Mutating an antibody against an excisionase family DNA binding protein

The surface this antibody Fv covers on its target, an excisionase family DNA binding protein, takes in an N-terminal loop, two helical patches that mix hydrophobic and charged side chains, and a loop near the C-terminus.

Target sequence: MAYRPVLLSPSDIAHLIGKPVGTVKRWASEGRITSHDGRYDYLEVRDVATGGIKVPPKRTLQAAA

Starting antibody: VH: QVQLVQSGAEVKKPGASVKVSCKAFGYTFTSHFMHWVRQAPGQGLEWVGWILPYSGVTNYAQKFQGRVTMTRDTSISTAYMELSRLRSDDTAVYYCARLGGGLSALDIWGQGTMVTVSS VL: DIQMTQSPSSVSASVGDRVTIACRASESISNYLNWYQQRPGKAPQLLIYAANKLHSGVPSRFSGSGSGTDFTLTINSLQPEDFATYYCQQDLQMLLTFGGGTKLEIK

Predicted starting complex, target first:
């Protein structure tokens, strides 16, 4: 399956999760989320923000140790 | 109290356009994706697309690309869907539905707007 | 696009029965699967999200199970208000696809 993220601006992401843009950028610098040329995958960020209510299939399929 | 209220039924001729409105109440309109879903008489649900009201970014199902435009007016908490070059198989009830952030599911639906396209 | 296949397309049952509705995705969707109930003449209402989590206010006789490609909605001890059409829906990548629906009719 080809996972194609919904890539949004930092300000859109920050607004959606109710956090400052600086928090979103800090999560990226800490490696908790991936920057795609300054844009972010909404589903990935939501997973971090909500503690994994829904998890993208790539992460689920690859989570096996 | 949290609800979506849609504009009234429309009757259109083939080739015309229709614009359906969806007004949000009781929640922060800009913080939730708004989806549009249609249902032809006696048929199932079909996704049309979404808009993020905060920035106005949109994504449309391939079937509707080029014929649908989704917009919003954040000052009155209202989303719009416009469908052009109507044909008889566009006859359907059109719903707006909010994506619940933590749920990642369509948790609040409008009452639906019947659009009838007939010659 | 991910196709969602529901079965059966319709089922007749009596009040008090247990009913199971199946939904299959054409590719793995993890737990990105929601269930909706639509009563005649009404908008759909969310029943279950993330495959198995009951939405607020949904009676406990409803349950969902499955992950990946195969999902099930179960209704225990049917009530008169449960006669409706049920839809599964995937929302992976925010590109939503609904199953064809299962109409639950009174026998």
């Amino acid at each position: 399956m080809a996972y194609r993220p919904v890539l949004l601006s930092p300000s859109d992401i920050a607004h959606l999760i109710g956090k400052p843009v600086g928090t979103v950028k800090r999560w990226a610098s800490e490696g908790r989320i991936t920057s795609h040329d300054g844009r972010y995958d909404y589903l990935e960020v939501r997973d971090v923000a909500t503690g994994g209510i829904k998890v993208p299939p790539k992460r689920t399929l690859q989570a096996a140790a | 109290q949290v609800q979506l209220v849609q504009s009234g039924a429309e009757v259109k001729k083939p080739g015309a356009s229709v614009k359906v409105s969806c007004k949000a109440f009781g929640y922060t309109f800009t913080s939730h994706f708004m989806h549009w879903v249609r249902q032809a008489p006696g048929q199932g649900l079909e996704w049309v697309g979404w808009i993020l009201p905060y920035s106005g970014v949109t994504n449309y199902a391939q079937k509707f690309q080029g014929r649908v435009t989704m917009t919003r007016d954040t000052s009155i908490s209202t989303a719009y869907m416009e469908l052009s070059r109507l044909r008889s198989d566009d006859t359907a009830v059109y719903y707006c539905a909010r994506l619940g952030g933590g749920l990642s599911a369509l948790d609040i639906w409008g009452q639906g707007t019947m659009v009838t396209v007939s010659s | 696009d991910i196709q969602m296949t529901q079965s059966p397309s319709s089922v007749s049952a009596s009040v008090g029965d247990r009913v199971t509705i199946a939904c299959r995705a054409s590719e793995s969707i993890s737990n990105y699967l929601n269930w909706y109930q639509q009563r005649p003449g009404k908008a759909p209402q969310l029943l279950i999200y993330a495959a198995n989590k009951l939405h607020s206010g949904v009676p406990s006789r409803f349950s969902g199970s499955g992950s990946g490609t195969d999902f099930t909605l179960t209704i225990n001890s049917l009530q008169p208000e449960d006669f409706a059409t049920y839809y599964c829906q995937q929302d992976l990548q925010m590109l939503l696809t609904f199953g064809g629906g299962t109409k639950l009719e009174i026998k």

All structures here, and the effect of every sequence change, are computed rather than measured. Antibody residues carry H: for the heavy chain or L: for the light chain and are numbered sequentially along each. Residues without a prefix belong to the target.

At the start, H:T30 and H:S31 hydrogen bond to H15, H:S55 hydrogen bonds to D12, and H:F33 rests against L16 and Y42. CDR-L3 follows the N-terminal loop, while H:S104, L:N34 and L:D91 converge on K54. Each candidate is built from and compared with the parent sequence, the best design so far.

For the H:F33Y and H:S55K candidate, predicted binding is far worse. No reliable pose emerges, so any explanation is an inference: tyrosine adds a hydroxyl where phenylalanine meets L16 and Y42, and lysine, despite its complementary charge, may be too long to replace serine beside D12.

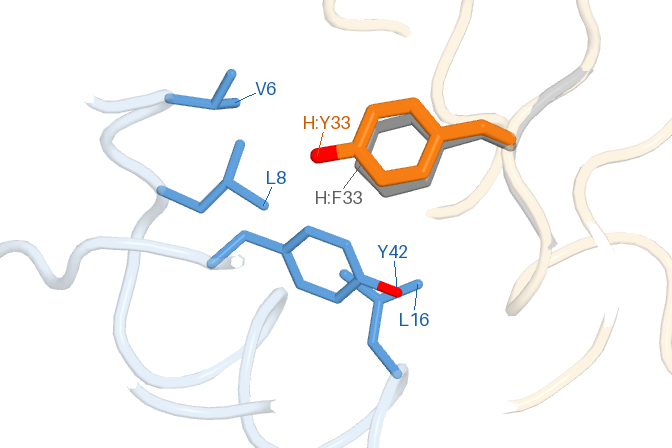
H:F33Y laid onto the parent's pose, with the old side chain gray, the new one orange, and target residues V6, L8, L16 and Y42 blue. Each close-up shows one of several predicted models, with close polar atoms joined by dashes; the discussion ignores those that don't recur across predictions.

The model says H:G102E with L:Y49V leaves the interface about as strong, so the parent sequence stays. Glutamate, like glycine, only grazes T50, and valine gives up the tyrosine's packing against I53. Both sites appear peripheral in this pose.

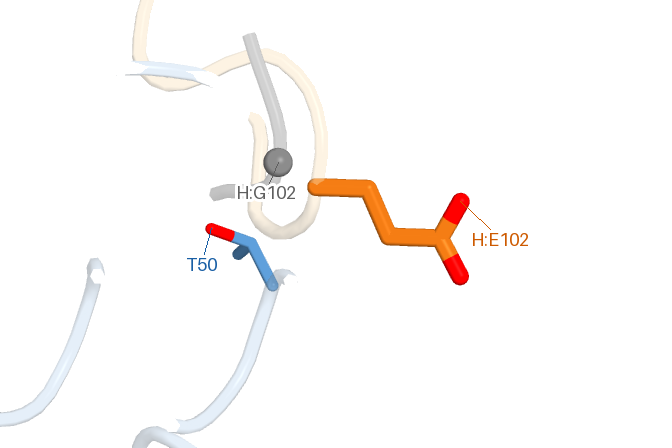
H:G102E beside target residue T50.

Under L:E27F and L:A50I, predicted affinity hardly moves, and neither is kept. Phenylalanine lies against M1 as glutamate does, isoleucine loses the alanine's contact with K54, and the L:S30 hydrogen bond to the V55 backbone disappears. The added hydrophobic bulk finds no new partner.

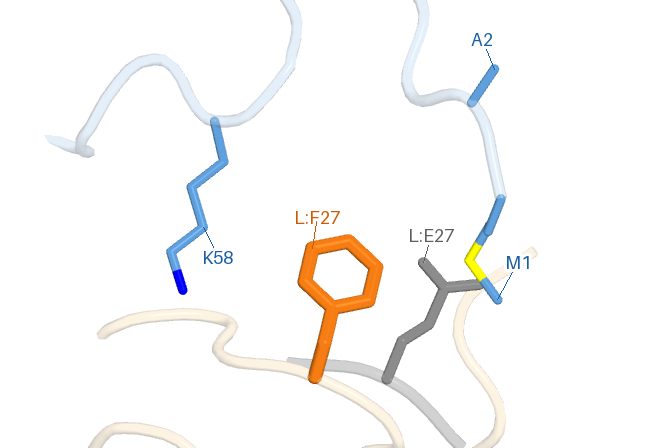
L:E27F with target residues M1, A2 and K58.

For the candidate carrying H:S31D, H:F33I and H:S55I, computed binding is much poorer. The complex cannot be placed with confidence. Plausibly, it suffers from replacing the serines that bond to H15 and D12 along with the ring that meets L16 and Y42.

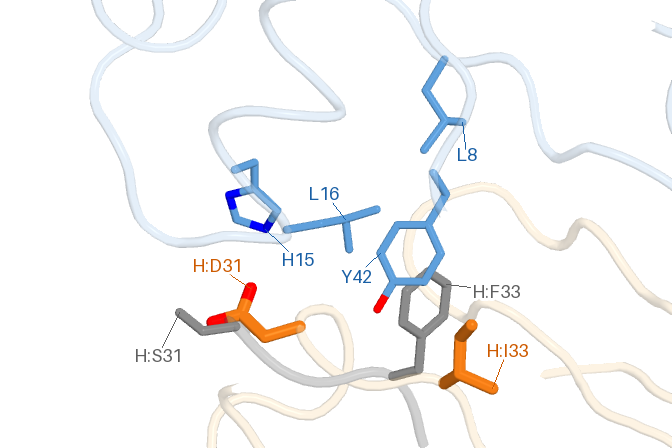
H:F33I and H:S31D with target residues L8, H15, L16 and Y42.

The model says H:L52F with L:M94F weakens the interface. Each phenylalanine keeps its predecessor's partners, D12 and L16 for the first and V6 and Y42 for the second. Elsewhere, H:Y54 leaves S11 and L:S30 loses its bond to V55, suggesting that the rings fit at a cost to other contacts.

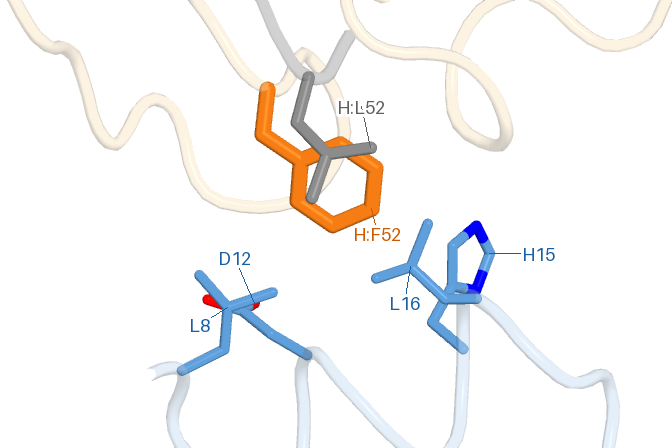
H:L52F among target residues L8, D12, H15 and L16.

Under H:F33Y and L:M94T, expected affinity drops sharply. There is no dependable pose to inspect, though threonine is shorter and more polar than the methionine touching V6 and Y42. H:F33Y has now fared badly with two different companions, which casts suspicion on its hydroxyl without isolating it.

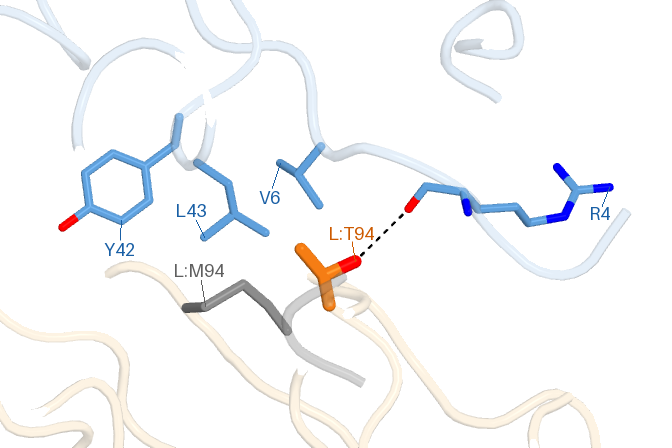
L:M94T with target residues R4, V6, Y42 and L43.

For the H:W50V and L:Q93K candidate, modelled binding is far worse. Valine loses the tryptophan's contact with V6. Lysine still touches Y3 but lacks the hydrogen bonds that glutamine makes to the A2 and R4 backbone. The pose shifts, and new contacts with V6 and L8 apparently cannot compensate.

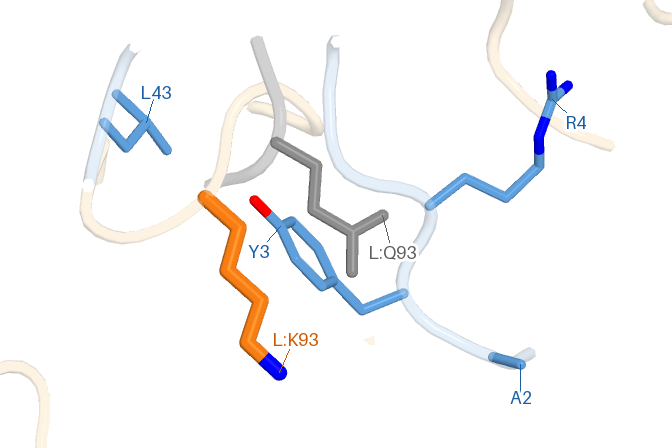
L:Q93K with target residues A2, Y3, R4 and L43.

The model says H:F33W, H:G102R and L:Y32F together greatly weaken the interface. Tryptophan retains L16 and Y42, arginine only brushes I17 and G18, and L:F32 moves from L43 toward R46, G52 and I53. H:T30 lets go of H15 and H:Y54 of D12, perhaps because the added bulk displaces the heavy chain loops.

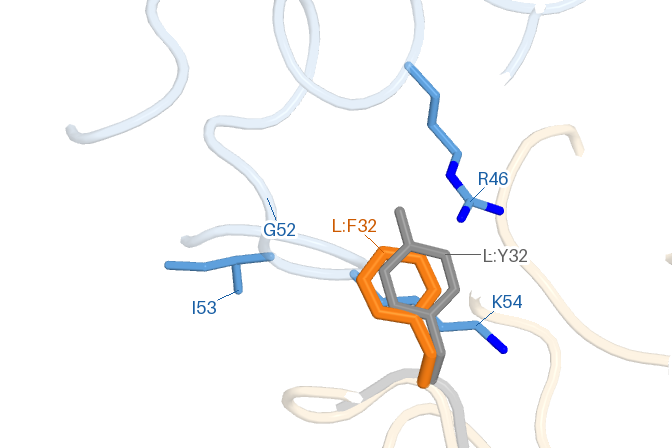
L:Y32F near target residues R46, G52, I53 and K54, with the old binder laid onto the new pose.

Under H:S104H and L:M94K, predicted affinity moves upward. Histidine trades the serine's hydrogen bonds to R46 and K54 for packing against Y42, L43 and R46. Lysine leaves Y42, lies along P5 and V6, and forms a backbone-to-backbone hydrogen bond with R4. A broader side chain on the helix and main-chain pairing with the loop could both help. This candidate becomes the parent sequence.

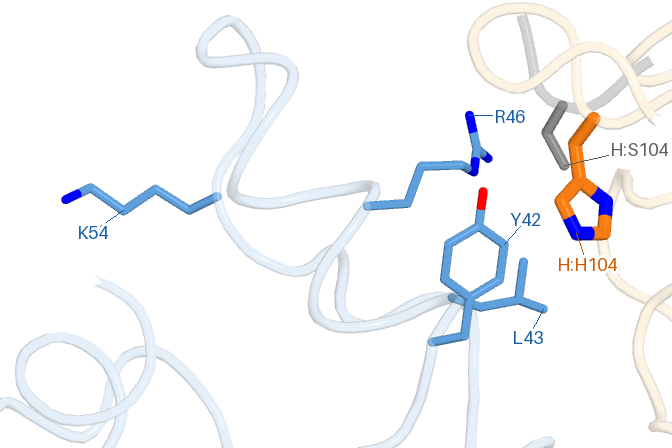
H:S104H with target residues Y42, L43, R46 and K54.

For the L:K53N and L:Q93G candidate, computed binding is better. Asparagine just reaches V55, where lysine has no stable contact. In this parent L:Q93 only packs against Y3, so glycine sacrifices no hydrogen bond to the target and sits lightly by Y3, R4, V6 and L43. These contacts do not explain the gain, although glycine's flexibility may help CDR-L3 settle. Both mutations carry forward.

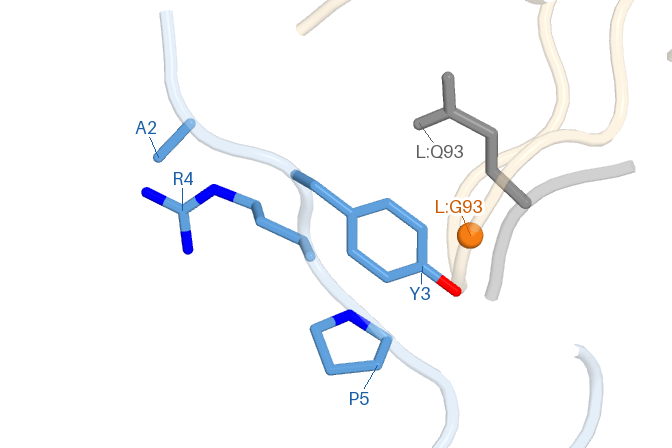
L:Q93G beside target residues A2, Y3, R4 and P5.

The model says H:L52I with H:G101V severely weakens the interface. Isoleucine keeps D12 and L16 and adds L8, but valine loses the glycine's backbone hydrogen bond to R46. H:T30 and H:S31 also release H15, while contacts form elsewhere with Y42 and D47. Both new side chains branch close to the backbone, which may distort their loops.

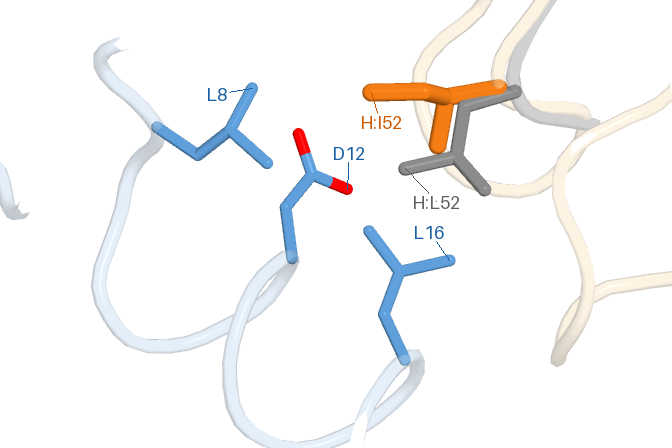
H:L52I with target residues L8, D12 and L16.

Under L:N52D, L:D91L and L:L92Y, expected affinity rises. Tyrosine extends the leucine's Y3 contact to L43, and L:Y32 gains a hydrogen bond to D47. L:D91 has already lost its original salt bridge to K54, so removing its charge may cost little. Both it and its replacement merely skim L43, and position L:52 makes no lasting contact. The credit cannot be divided, and all three enter the parent sequence.

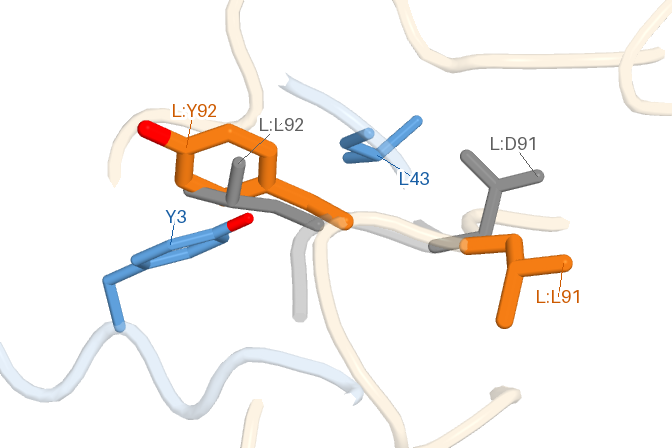
L:L92Y and L:D91L with target residues Y3 and L43.

For the candidate carrying H:H104M, L:S30D and L:Y92I, predicted binding is worse. Methionine exchanges R46 for Y42, isoleucine keeps Y3 but misses L43, and the L:Y32 bond to D47 breaks. A new contact between aspartate and P56 seems too little to offset these losses.

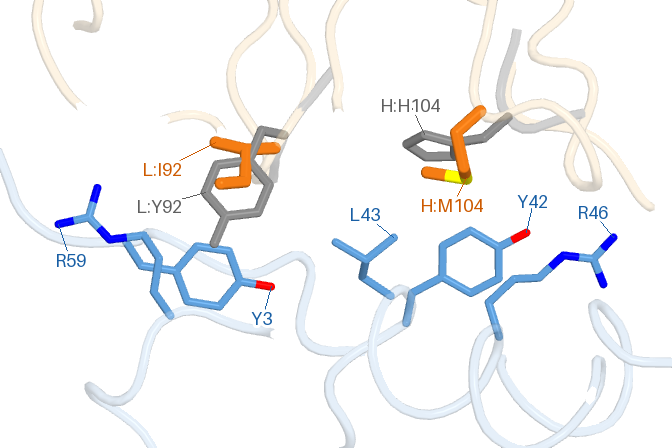
L:Y92I and H:H104M with target residues Y3, Y42, L43 and R46.

The model says H:H104G with L:K94M weakens the interface substantially. Glycine removes the ring lying against L43 and R46. Methionine touches V6, Y42 and L43 but loses the backbone pairing with R4. The pose shifts and H:G102 loses its bond to R46, suggesting that CDR-H3 is less well seated.

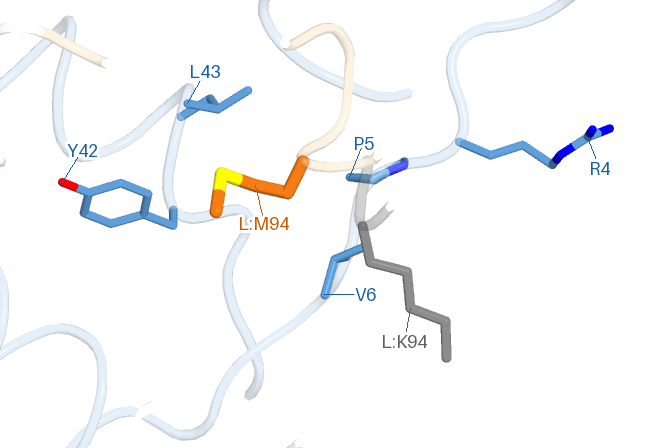
L:K94M with target residues R4, P5, V6, Y42 and L43.

Under H:F33R and L:E27D, computed affinity falls steeply. Phenylalanine in this parent contacts V6, L16 and Y42, whereas arginine scarcely reaches V6. Aspartate loses only a glancing contact with M1 and A2. A charge in the hydrophobic patch is a plausible problem, though the mutations are not tested separately.

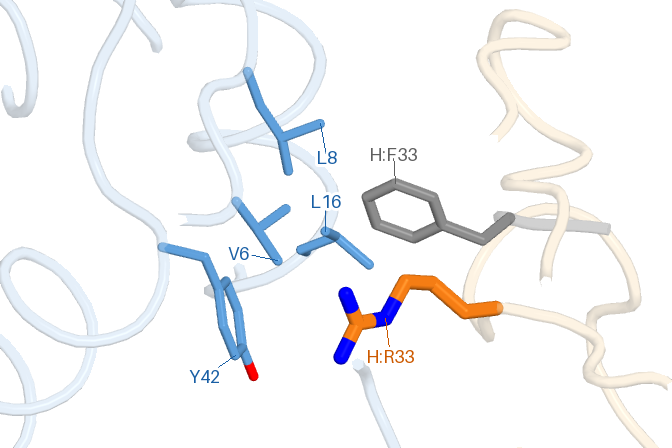
H:F33R with target residues V6, L8, L16 and Y42.

For the H:H104S and L:K94M candidate, which restores two starting residues, modelled binding is worse. Serine hydrogen bonds to R46 without covering L43, and methionine again lacks the R4 pairing. The decline is smaller than with H:H104G and the same methionine, so serine appears preferable to glycine, possibly through its R46 bond.

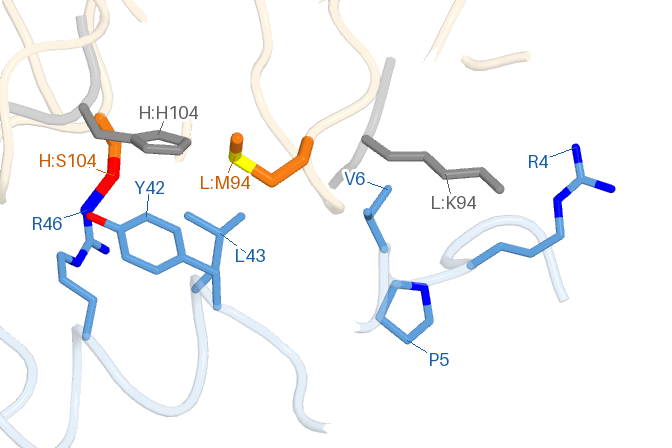
L:K94M and H:H104S with target residues R4, V6, L43 and R46.

The model says H:H104I with L:Y32N weakens the interface. Isoleucine holds L43 but loses R46. Asparagine gives up both the tyrosine's packing against L43 and its bond to D47, only grazing P56, and the pose shifts. Each original ring seems useful because it serves two target residues at once.

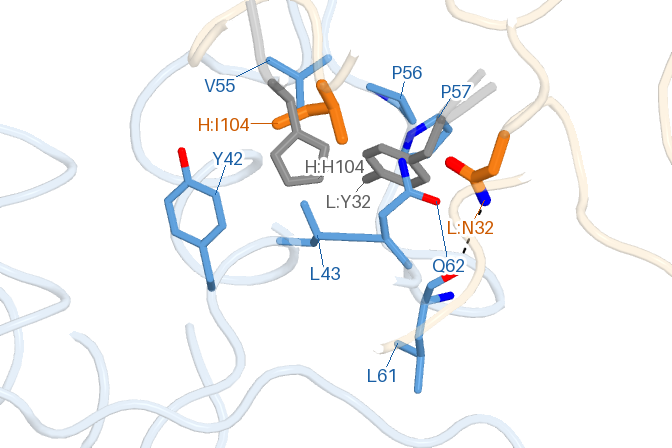
L:Y32N and H:H104I with target residues Y42, L43, V55 and P56.

The best design overall carries H:S104H, L:N52D, L:K53N, L:D91L, L:L92Y, L:Q93G and L:M94K. It is predicted to bind far better than the starting antibody, with a confidently modelled interface.

Final antibody: VH: QVQLVQSGAEVKKPGASVKVSCKAFGYTFTSHFMHWVRQAPGQGLEWVGWILPYSGVTNYAQKFQGRVTMTRDTSISTAYMELSRLRSDDTAVYYCARLGGGLHALDIWGQGTMVTVSS VL: DIQMTQSPSSVSASVGDRVTIACRASESISNYLNWYQQRPGKAPQLLIYAADNLHSGVPSRFSGSGSGTDFTLTINSLQPEDFATYYCQQLYGKLLTFGGGTKLEIK

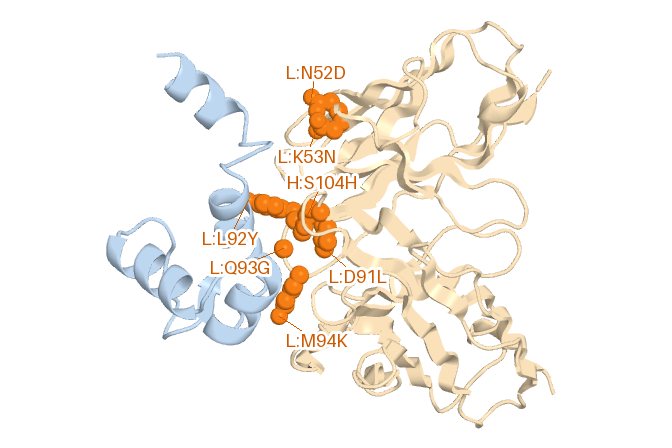
The whole final complex, with the target pale blue, the antibody pale orange, and side chains that differ from the start as orange spheres.

Against this target, the predictions favor hydrophobic packing bordered by hydrogen bonds, though preferences at single positions are inferred from mutations made in groups. On the heavy chain, they favor phenylalanine at H:33 against V6, L16 and Y42, a large ring at H:50 over V6, and leucine at H:52 against L8, D12 and L16. Around these, H:Y54 and the small hydroxyl side chains of H:T30, H:S31 and H:S55 hold D12 and H15.

On the other helix, they favor glycines at H:101 and H:102 offering their backbones to R46, histidine at H:104 spanning L43 and R46, and tyrosine at L:32 reaching L43 and D47. Along the N-terminal loop, they favor tyrosine at L:92 bridging Y3 and L43, glycine at L:93, and lysine at L:94, which lies against R4 and V6 and pairs with the R4 backbone.

The predictions argue against changing the size or polarity of H:F33, reshaping H:L52, adding bulk at H:G101, or removing the rings at H:50, H:104, L:32 and L:92. The starting contacts around K54 appear dispensable, as the best design does without them.